# Designing a minibinder against NosZ

The target is a putative nitrous-oxide reductase, NosZ, from Nitrososphaerota.

Target sequence: MYMKKKRYEERQRSSRITRKRIITYGIIATAVSLISYLGYNAMIPVNGTTPVLGAPANHFIKATHSSSSGYTWVSIASAKVKGIRNTGGNVINPDYAFNKGELETFHVINEDYTTKSNHNFNIDEFNVHTKDLAYYESQTITFVADKTGTFEYYCTIHPEMKGEIVID

Starting binder sequence: KIIIIIILTILKIFIEQIFMKNFQEKMDKSWNKPGKDPEKDWEKQEKKLQKKLRKMRKIFKKLIIKILKE

The predicted pose of the binder on its target:
């Protein structure tokens, strides 16, 4: 019996098992680290530095133009959306009411097919700023309503496109 | 035992948030032509996402049950 040969074979077998374990733990550690990094950052609102737990409220607001109303924001009417309605039943330049501490997600869509102007959406106090959206472009932004008061949202390109947000 | 369950719960929350973030980005890129209603499209596609998340929660519950049996 080759004592050195038997020890060499056991050492080779043990080394392969150890290397497989190291590779497996490395893959798991990398996956956990990546998931933690991506998940942590996905929970940070635009006006914050730390994650905020909760389900955001979704608001769809559309940039539009007509010969009768000019440049306006429109939204589907709801319990939290107030203002003057157009002939299609949508609210023109809607006013919003939110509670302090809530997560708010705005889906901003440029549906200005008549002039095809760029539009942007801004709420300065909550660091909400879209890029200049071309016709049919959209952008989604989530902020936390962490201040009480009355705030304005607006377009920098067409300043008449504005409305109010009240947070209590 | 309890510590492992807490870690797995946090990881599940992170995975769900990653899925939601990727979904939002996909939806923003998909609204690029006339004729689509973004709100109805969001509702339709979100239902599909919620079905995926429910399947993932089932797998997570099975994992928790296995851990509690040990």
């Amino acid at each position: 019996m080759y004592m050195k040969k038997k020890r060499y074979e056991e050492r080779q077998r043990s080394s392969r098992i150890t290397r497989k374990r190291i590779i497996t733990y490395g893959i798991i550690a990398t996956a956990v680290s990546l998931i933690s990094y991506l998940g942590y950052n996905a929970m940070i609102p635009v006006n914050g530095t730390t994650p905020v737990l909760g389900a955001p409220a979704n608001h769809f607001i559309k940039a539009t133009h007509s010969s009768s109303s000019g440049y306006t924001w429109v939204s589907i009417a709801s319990a939290k959306v107030k203002g003057i309605r157009n002939t299609g039943g949508n609210v023109i330049n809607p006013d919003y009411a939110f509670n302090k501490g809530e997560l708010e997600t705005f889906h901003v869509i440029n549906e200005d097919y008549t002039t095809k102007s760029n539009h942007n959406f801004n709420i300065d106090e909550f660091n909400v700023h879209t890029k200049d959206l071309a016709y049919y472009e959209s952008q989604t932004i989530t902020f936390v309503a962490d201040k009480t008061g009355t705030f304005e949202y607006y377009c920098t390109i067409h300043p008449e496109m504005k409305g109010e947000i009240v947070i209590d | 035992k309890i510590i492992i369950i807490i870690i797995l719960t946090i990881l599940k929350i992170f995975i769900e948030q990653i899925f939601m973030k990727n979904f939002q980005e996909k939806m923003d890129k998909s609204w690029n032509k006339p004729g689509k209603d973004p709100e109805k499209d969001w509702e339709k596609q979100e239902k599909k996402l919620q079905k995926k998340l429910r399947k993932m929660r089932k797998i997570f519950k099975k994992l928790i049950i296995k851990i509690l049996k040990e």

All structures and binding outcomes here are computed predictions, and none has been measured in an experiment.

## Variant 1

Is binding tighter or looser after the binder mutations Q24N and Q45K? Tighter, the model predicts. In helix 1, the shorter N24 rests against target T140 just as Q24 did, while position 45 in helix 2 makes no lasting contact either way. Binder E39 loses touch with target I76. These contacts do not explain the gain, but both mutations carry forward into the current lead, on which variants are built until one beats it.

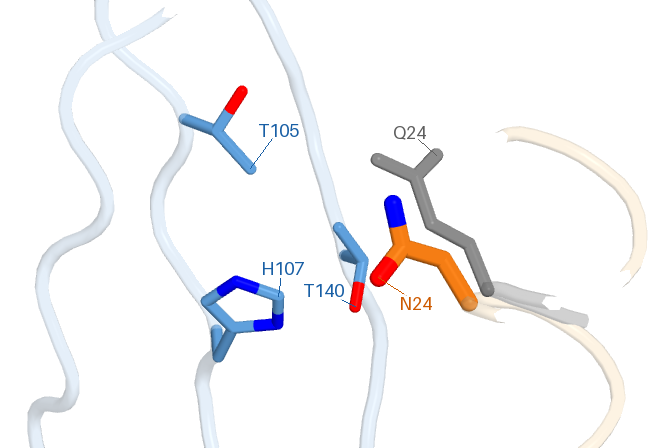
Q24N near target T105, H107 and T140, with the old side chain in gray, the new one in orange and target residues in blue. Each close-up shows one of several predicted models, with close polar atoms joined by dashes; the text counts only contacts that most of the models share.

## Variant 2

With F14L, D28V and E39K, is the binder stronger or weaker than the current lead? It is predicted to be far weaker, and the model cannot place it reliably. In the current lead, F14 in helix 1 covers target S36, G39, Y40 and M43, while D28 hydrogen-bonds to target S138 and T140. E39, in helix 2, lies against target F60. All three sites change together, so no single mutation can be blamed.

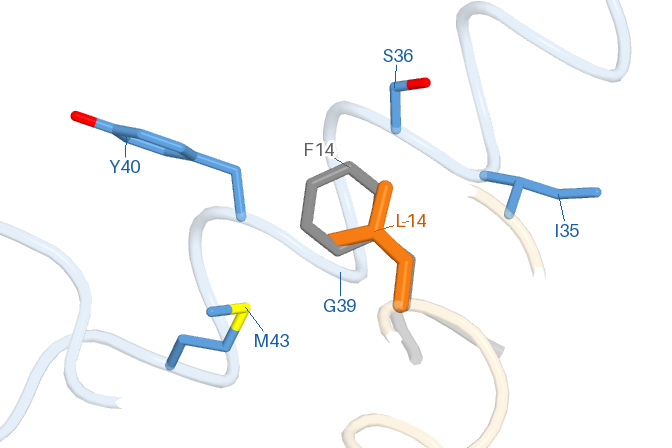
F14L beside target I35, S36, G39, Y40 and M43.

## Variant 3

How would you describe the impact of F14M, N32K and W42Y on binding? Negative, according to the prediction. M14 reaches target I35 but gives up Y40 and M43. In helix 2, Y42 keeps target F60 and H107 but loses N58, while loop position 32 still only grazes target Y136. Reduced aromatic coverage may outweigh a new salt bridge between binder E39 and target K62.

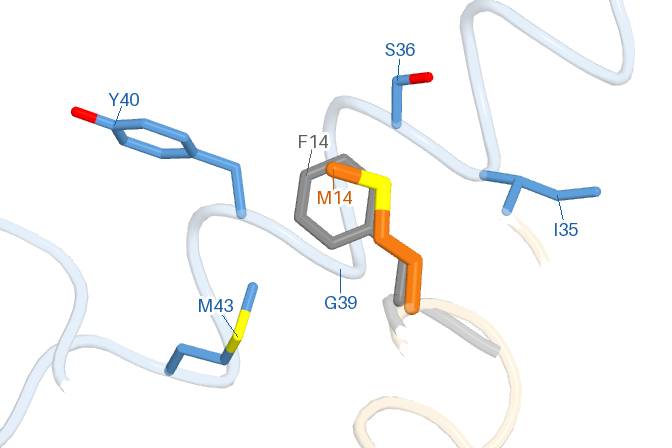
F14M among target I35, S36, G39, Y40 and M43.

## Variant 4

Do I13L, D28L and W31Y tighten or loosen binding? They are predicted to loosen it greatly, leaving no dependable pose. In the current lead, I13 touches target M43, and the loop's W31 meets target I109 and S138. Leucine resembles aspartate in shape but cannot form its side-chain hydrogen bonds, which makes D28L a plausible contributor.

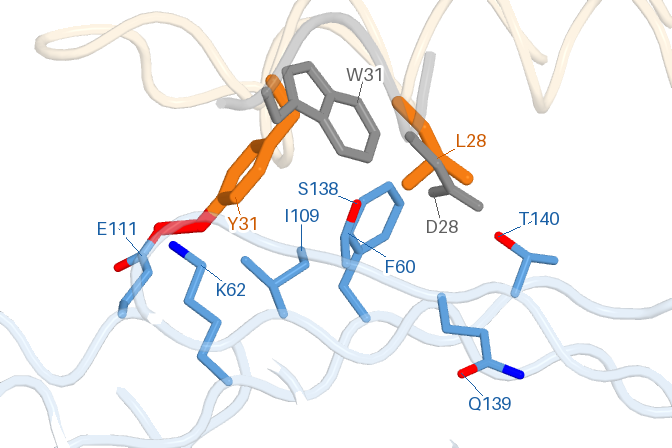
D28L and W31Y with target F60, I109, S138, Q139 and T140.

## Variant 5

Which better describes the variant with I2L, W31Y and W42Y: stronger than the current lead, or weaker? Weaker, in the model. Position 2 stays clear of the target. Y31 adds target F60 to its old partners, and Y42 retains target N58, F60 and H107. Elsewhere, binder D28 loses a hydrogen bond to target S138, and binder D37 loses its salt bridge with target K62. The tyrosines' own contacts do not account for the decline.

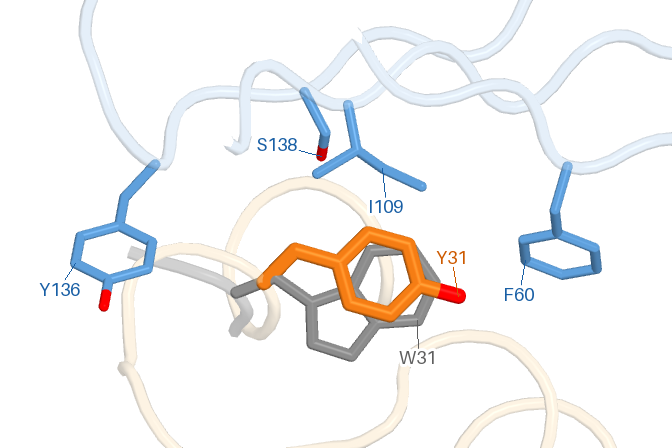
W31Y near target F60, I109, Y136 and S138.

## Variant 6

What effect do K33M and E39D have on binding? The predicted effect is strongly negative. The loop's M33 loses lysine's faint contact with target Y136. D39 leaves target F60 and only brushes I76, while binder P38 slips off target I109. Aspartate keeps glutamate's charge but is one carbon shorter, so reach may matter here.

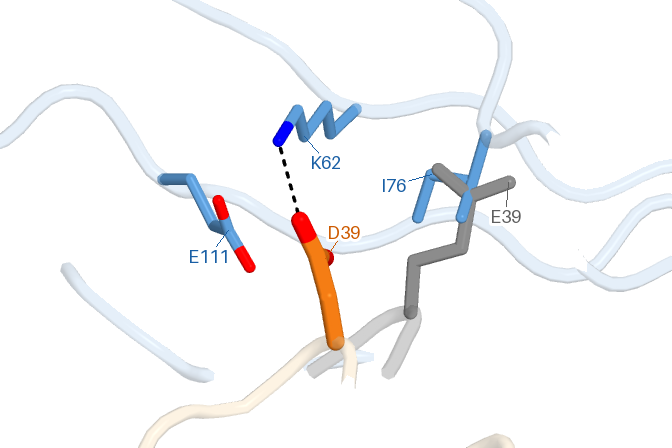
E39D near target K62, I76 and E111, with the old binder superimposed on the new pose.

## Variant 7

Tighter or looser binding after N24A and E39D? Much looser, by prediction, with no trustworthy placement. Alanine removes the amide that lay against target T140, and aspartate shortens the side chain that met target F60. A second steep decline with E39D casts suspicion on it, although it has not been tried alone.

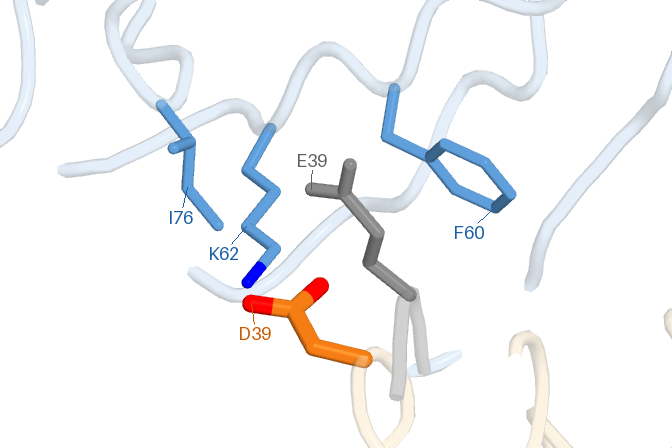
E39D near target F60, K62 and I76, with the variant overlaid on the current lead's pose.

## Variant 8

Do I13N, K33M and E39K make a stronger binder or a weaker one? A far weaker one is predicted. Polar N13 loses target M43, and M33 only skims target Y136. K39 leaves target F60 for I76, A77 and S78, hydrogen-bonding to the A77 backbone. The salt bridge from binder D37 to target K62 also disappears. A positive charge may be unwelcome near that lysine, despite the fresh contacts.

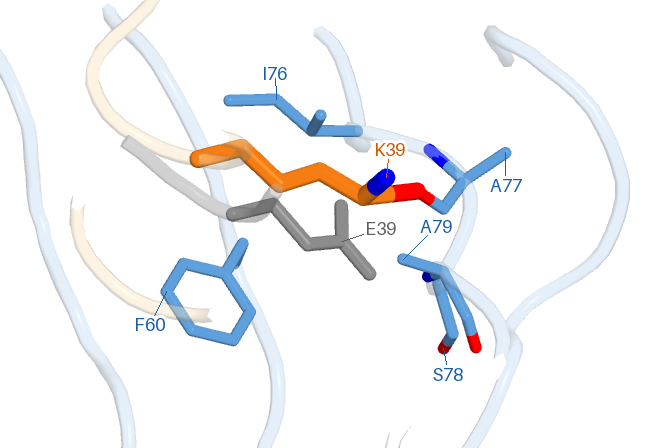
E39K with target F60, I76, A77, S78 and A79.

## Variant 9

How do F14V, I15L and N32D affect binding? Very negatively, in a prediction that settles on no clear pose. Valine is much smaller than the ring that spanned the target helix from S36 to M43. Leucine reshapes the side chain that met target I35, and aspartate adds charge to the loop. Lost hydrophobic coverage is one possible cause.

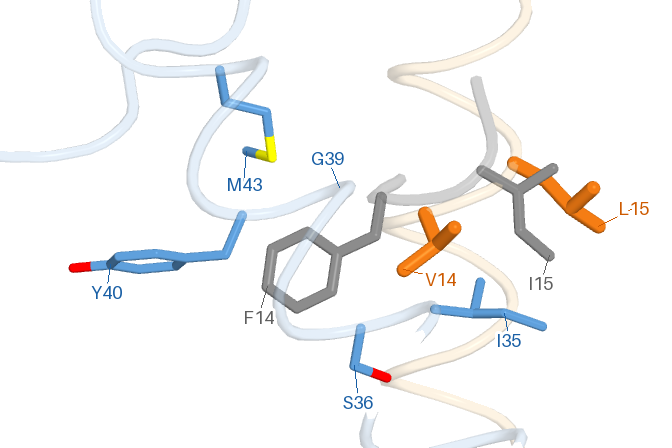
F14V and I15L beside target I35, S36, G39, Y40 and M43.

## Variant 10

Is binding tighter or looser with L11D, K33I and P38W? The model expects it to be looser. In helix 2, W38 extends proline's contact with target I109 to F60, K62, H107 and V108, while I33 remains marginal. In helix 1, however, D11 only grazes target V32, where leucine had nestled. Putting a charge against that greasy surface may cost more than tryptophan adds.

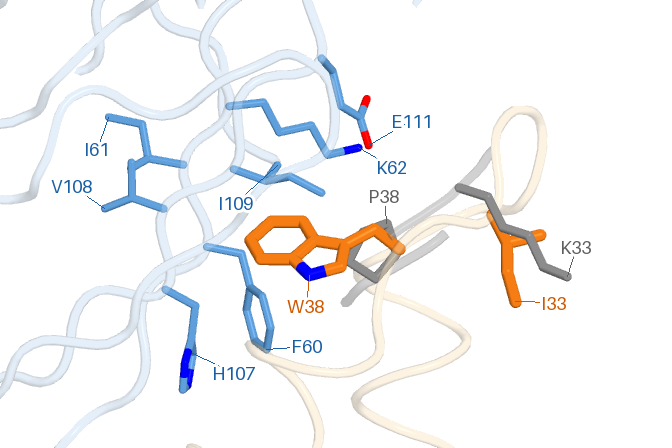
P38W and K33I with target F60, K62, H107, V108 and I109.

## Variant 11

Would you call the variant with N24E, D28A and E39D stronger or weaker than the current lead? It is computed to be much weaker, and its position is uncertain. E24 introduces a charge where asparagine met target T140, A28 removes the carboxylate that bonded to target S138 and T140, and E39D shortens the side chain beside target F60. Their effects cannot be separated.

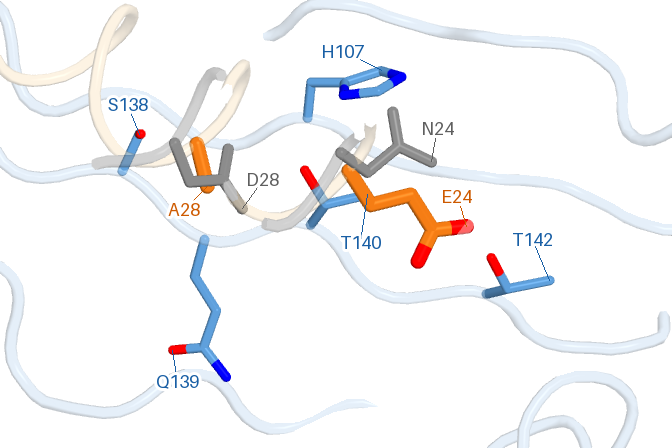
D28A and N24E near target H107, S138, Q139 and T140, with the variant overlaid on the current lead's pose.

## Variant 12

What is the impact of F14S, N24Q and W31R? Sharply negative for predicted binding. Q24 still meets target T140, but little S14 touches only target I35, abandoning phenylalanine's patch. R31 trades target I109 and S138 for a salt bridge with E137. That charge pair seems poor compensation for losing two aromatic side chains.

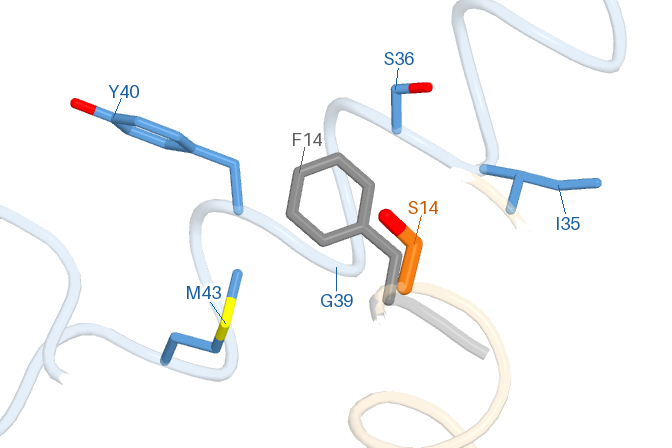
F14S beside target I35, S36, G39, Y40 and M43.

## Variant 13

Tighter or looser after F14Y and D28W? Far looser, says the model, which finds no convincing arrangement. Tyrosine adds a hydroxyl to the ring lying over target G39, and tryptophan puts a bulky ring where aspartate bonded to target S138 and T140. Crowding or lost hydrogen bonds could be responsible.

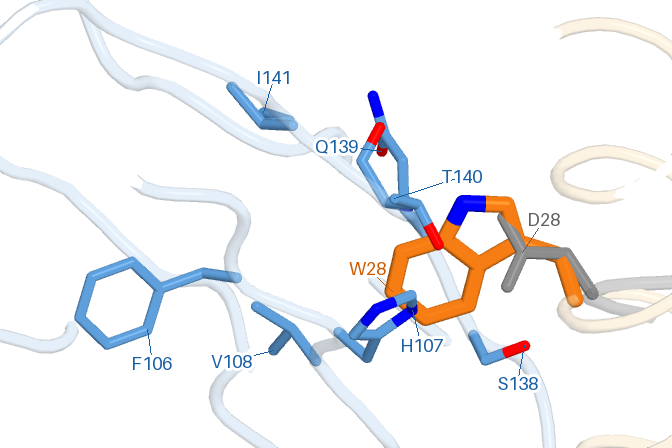
D28W near target H107, S138, Q139 and T140, with the variant overlaid on the current lead's pose.

## Variant 14

Is the binder stronger or weaker with F14L, D28S and K33R? Weaker, as modelled. L14 keeps target S36 and G39 but misses Y40 and M43. S28 preserves a hydrogen bond to target T140 and a backbone bond to S138, while R33 remains peripheral. Serine appears to do only part of aspartate's job, and leucine only part of phenylalanine's.

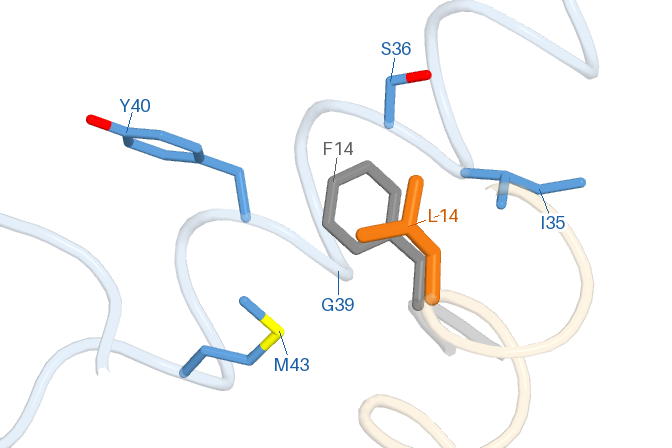
F14L among target I35, S36, G39, Y40 and M43.

## Variant 15

How would you describe the impact of M27W, W31Y and N32K on binding? Positive, by prediction. M27 in helix 1 had no lasting contact, but W27 reaches target I109. Y31 moves from target I109 and S138 to Y136, and K32 now hydrogen-bonds to target S138. Binder P38 gains target E111, although D28's backbone bond and D37's salt bridge are lost.

W31Y and N32K each appeared in variants predicted to be weaker, so perhaps W27 helps by covering target I109 and freeing the loop to shift. No variant isolates that effect. All three mutations join the current lead.

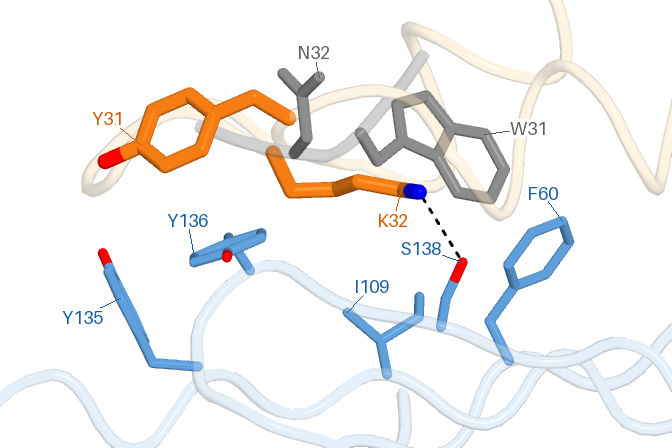
W31Y and N32K with target F60, I109, Y135, Y136 and S138.

## Variant 16

Do F14N, K32R and E39P tighten or loosen binding? Predicted binding loosens drastically, and no reliable pose emerges. Asparagine replaces the ring covering target I35, S36, G39, Y40 and M43, while arginine alters the group bonded to target S138. Proline removes the glutamate beside target F60 and may distort the binder's second helix.

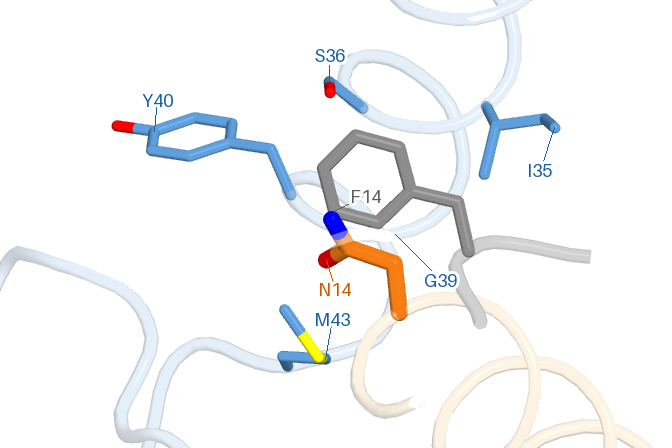
F14N beside target I35, S36, G39, Y40 and M43.

## Variant 17

Which describes the variant with I15D and P38K: stronger than the current lead, or weaker? Weaker, the model suggests. K38 keeps target I109, loses E111, and hydrogen-bonds to S138 and the Y136 backbone, while binder K32 loses its own bond to target S138. In helix 1, D15 only brushes target I35. As at position 11, a carboxylate seems ill suited to the hydrophobic target helix.

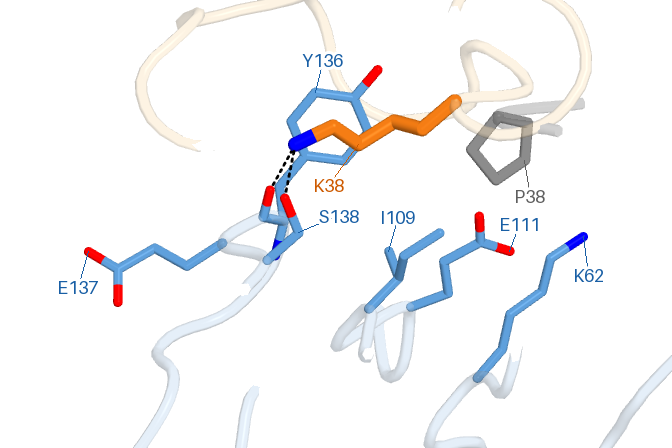
P38K with target K62, I109, E111, Y136 and S138.

## Variant 18

What do I13V and D28G do to binding? They are expected to weaken it. V13 loses an already faint contact with target M43. G28 makes a backbone hydrogen bond to target S138 but has no side chain to replace aspartate's network. The loop contacts shift too: binder Y31 swaps target Y136 for I109, and binder K32 releases target S138. D28 may therefore help position the loop.

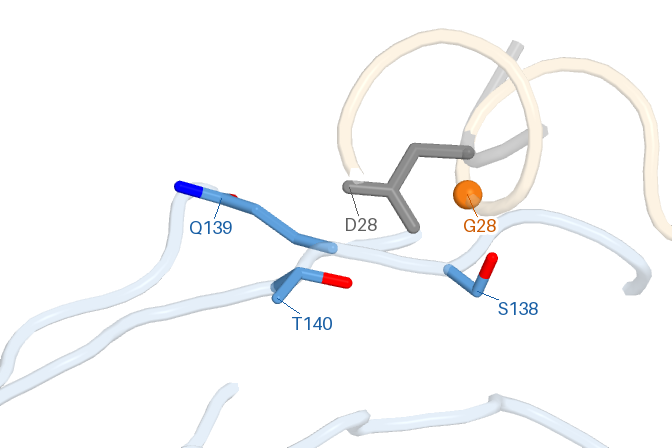
D28G near target S138, Q139 and T140.

## The resulting design

The best design is variant 15, which carries Q24N, M27W, W31Y, N32K and Q45K. It is predicted to bind far better than the starting design, with a confidently modelled interface.

Final binder sequence: KIIIIIILTILKIFIEQIFMKNFNEKWDKSYKKPGKDPEKDWEKKEKKLQKKLRKMRKIFKKLIIKILKE

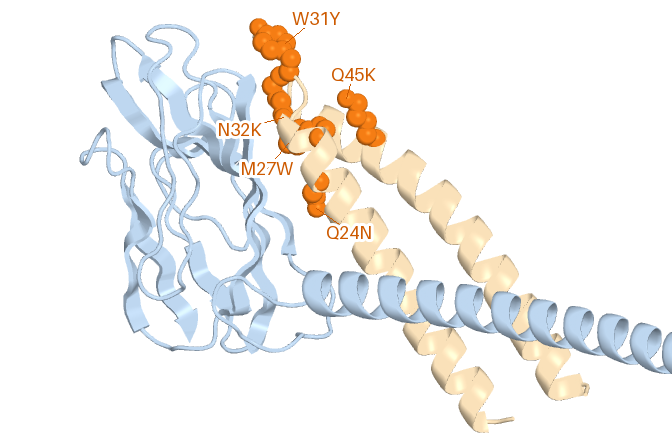
The final complex, with the target in pale blue, the binder in pale orange and side chains that differ from the start as orange spheres.

## What this target wants

Because mutations always came in groups, these preferences are inferences. Along the target helix from V32 to M43, the predictions favor hydrophobic side chains: binder L11, I15 and I18 around target I35, and F14 lying over target G39.

At the target's strands, they favor binder D28 hydrogen-bonding to target S138 and T140, with N24 alongside. The favored trio of W27, Y31 and K32 places aromatic rings against target I109 and Y136 and a hydrogen-bonding group at target S138. In helix 2, binder P38 meets target I109 and E111, E39 reaches target F60, and W42 covers target F60 and H107.

The predictions disfavor replacing binder F14 or D28, shortening E39 or reversing its charge, and putting aspartate at binder positions 11 or 15. New contacts alone are a poor guide, since several variants gain them while giving up established ones and are predicted to bind more weakly.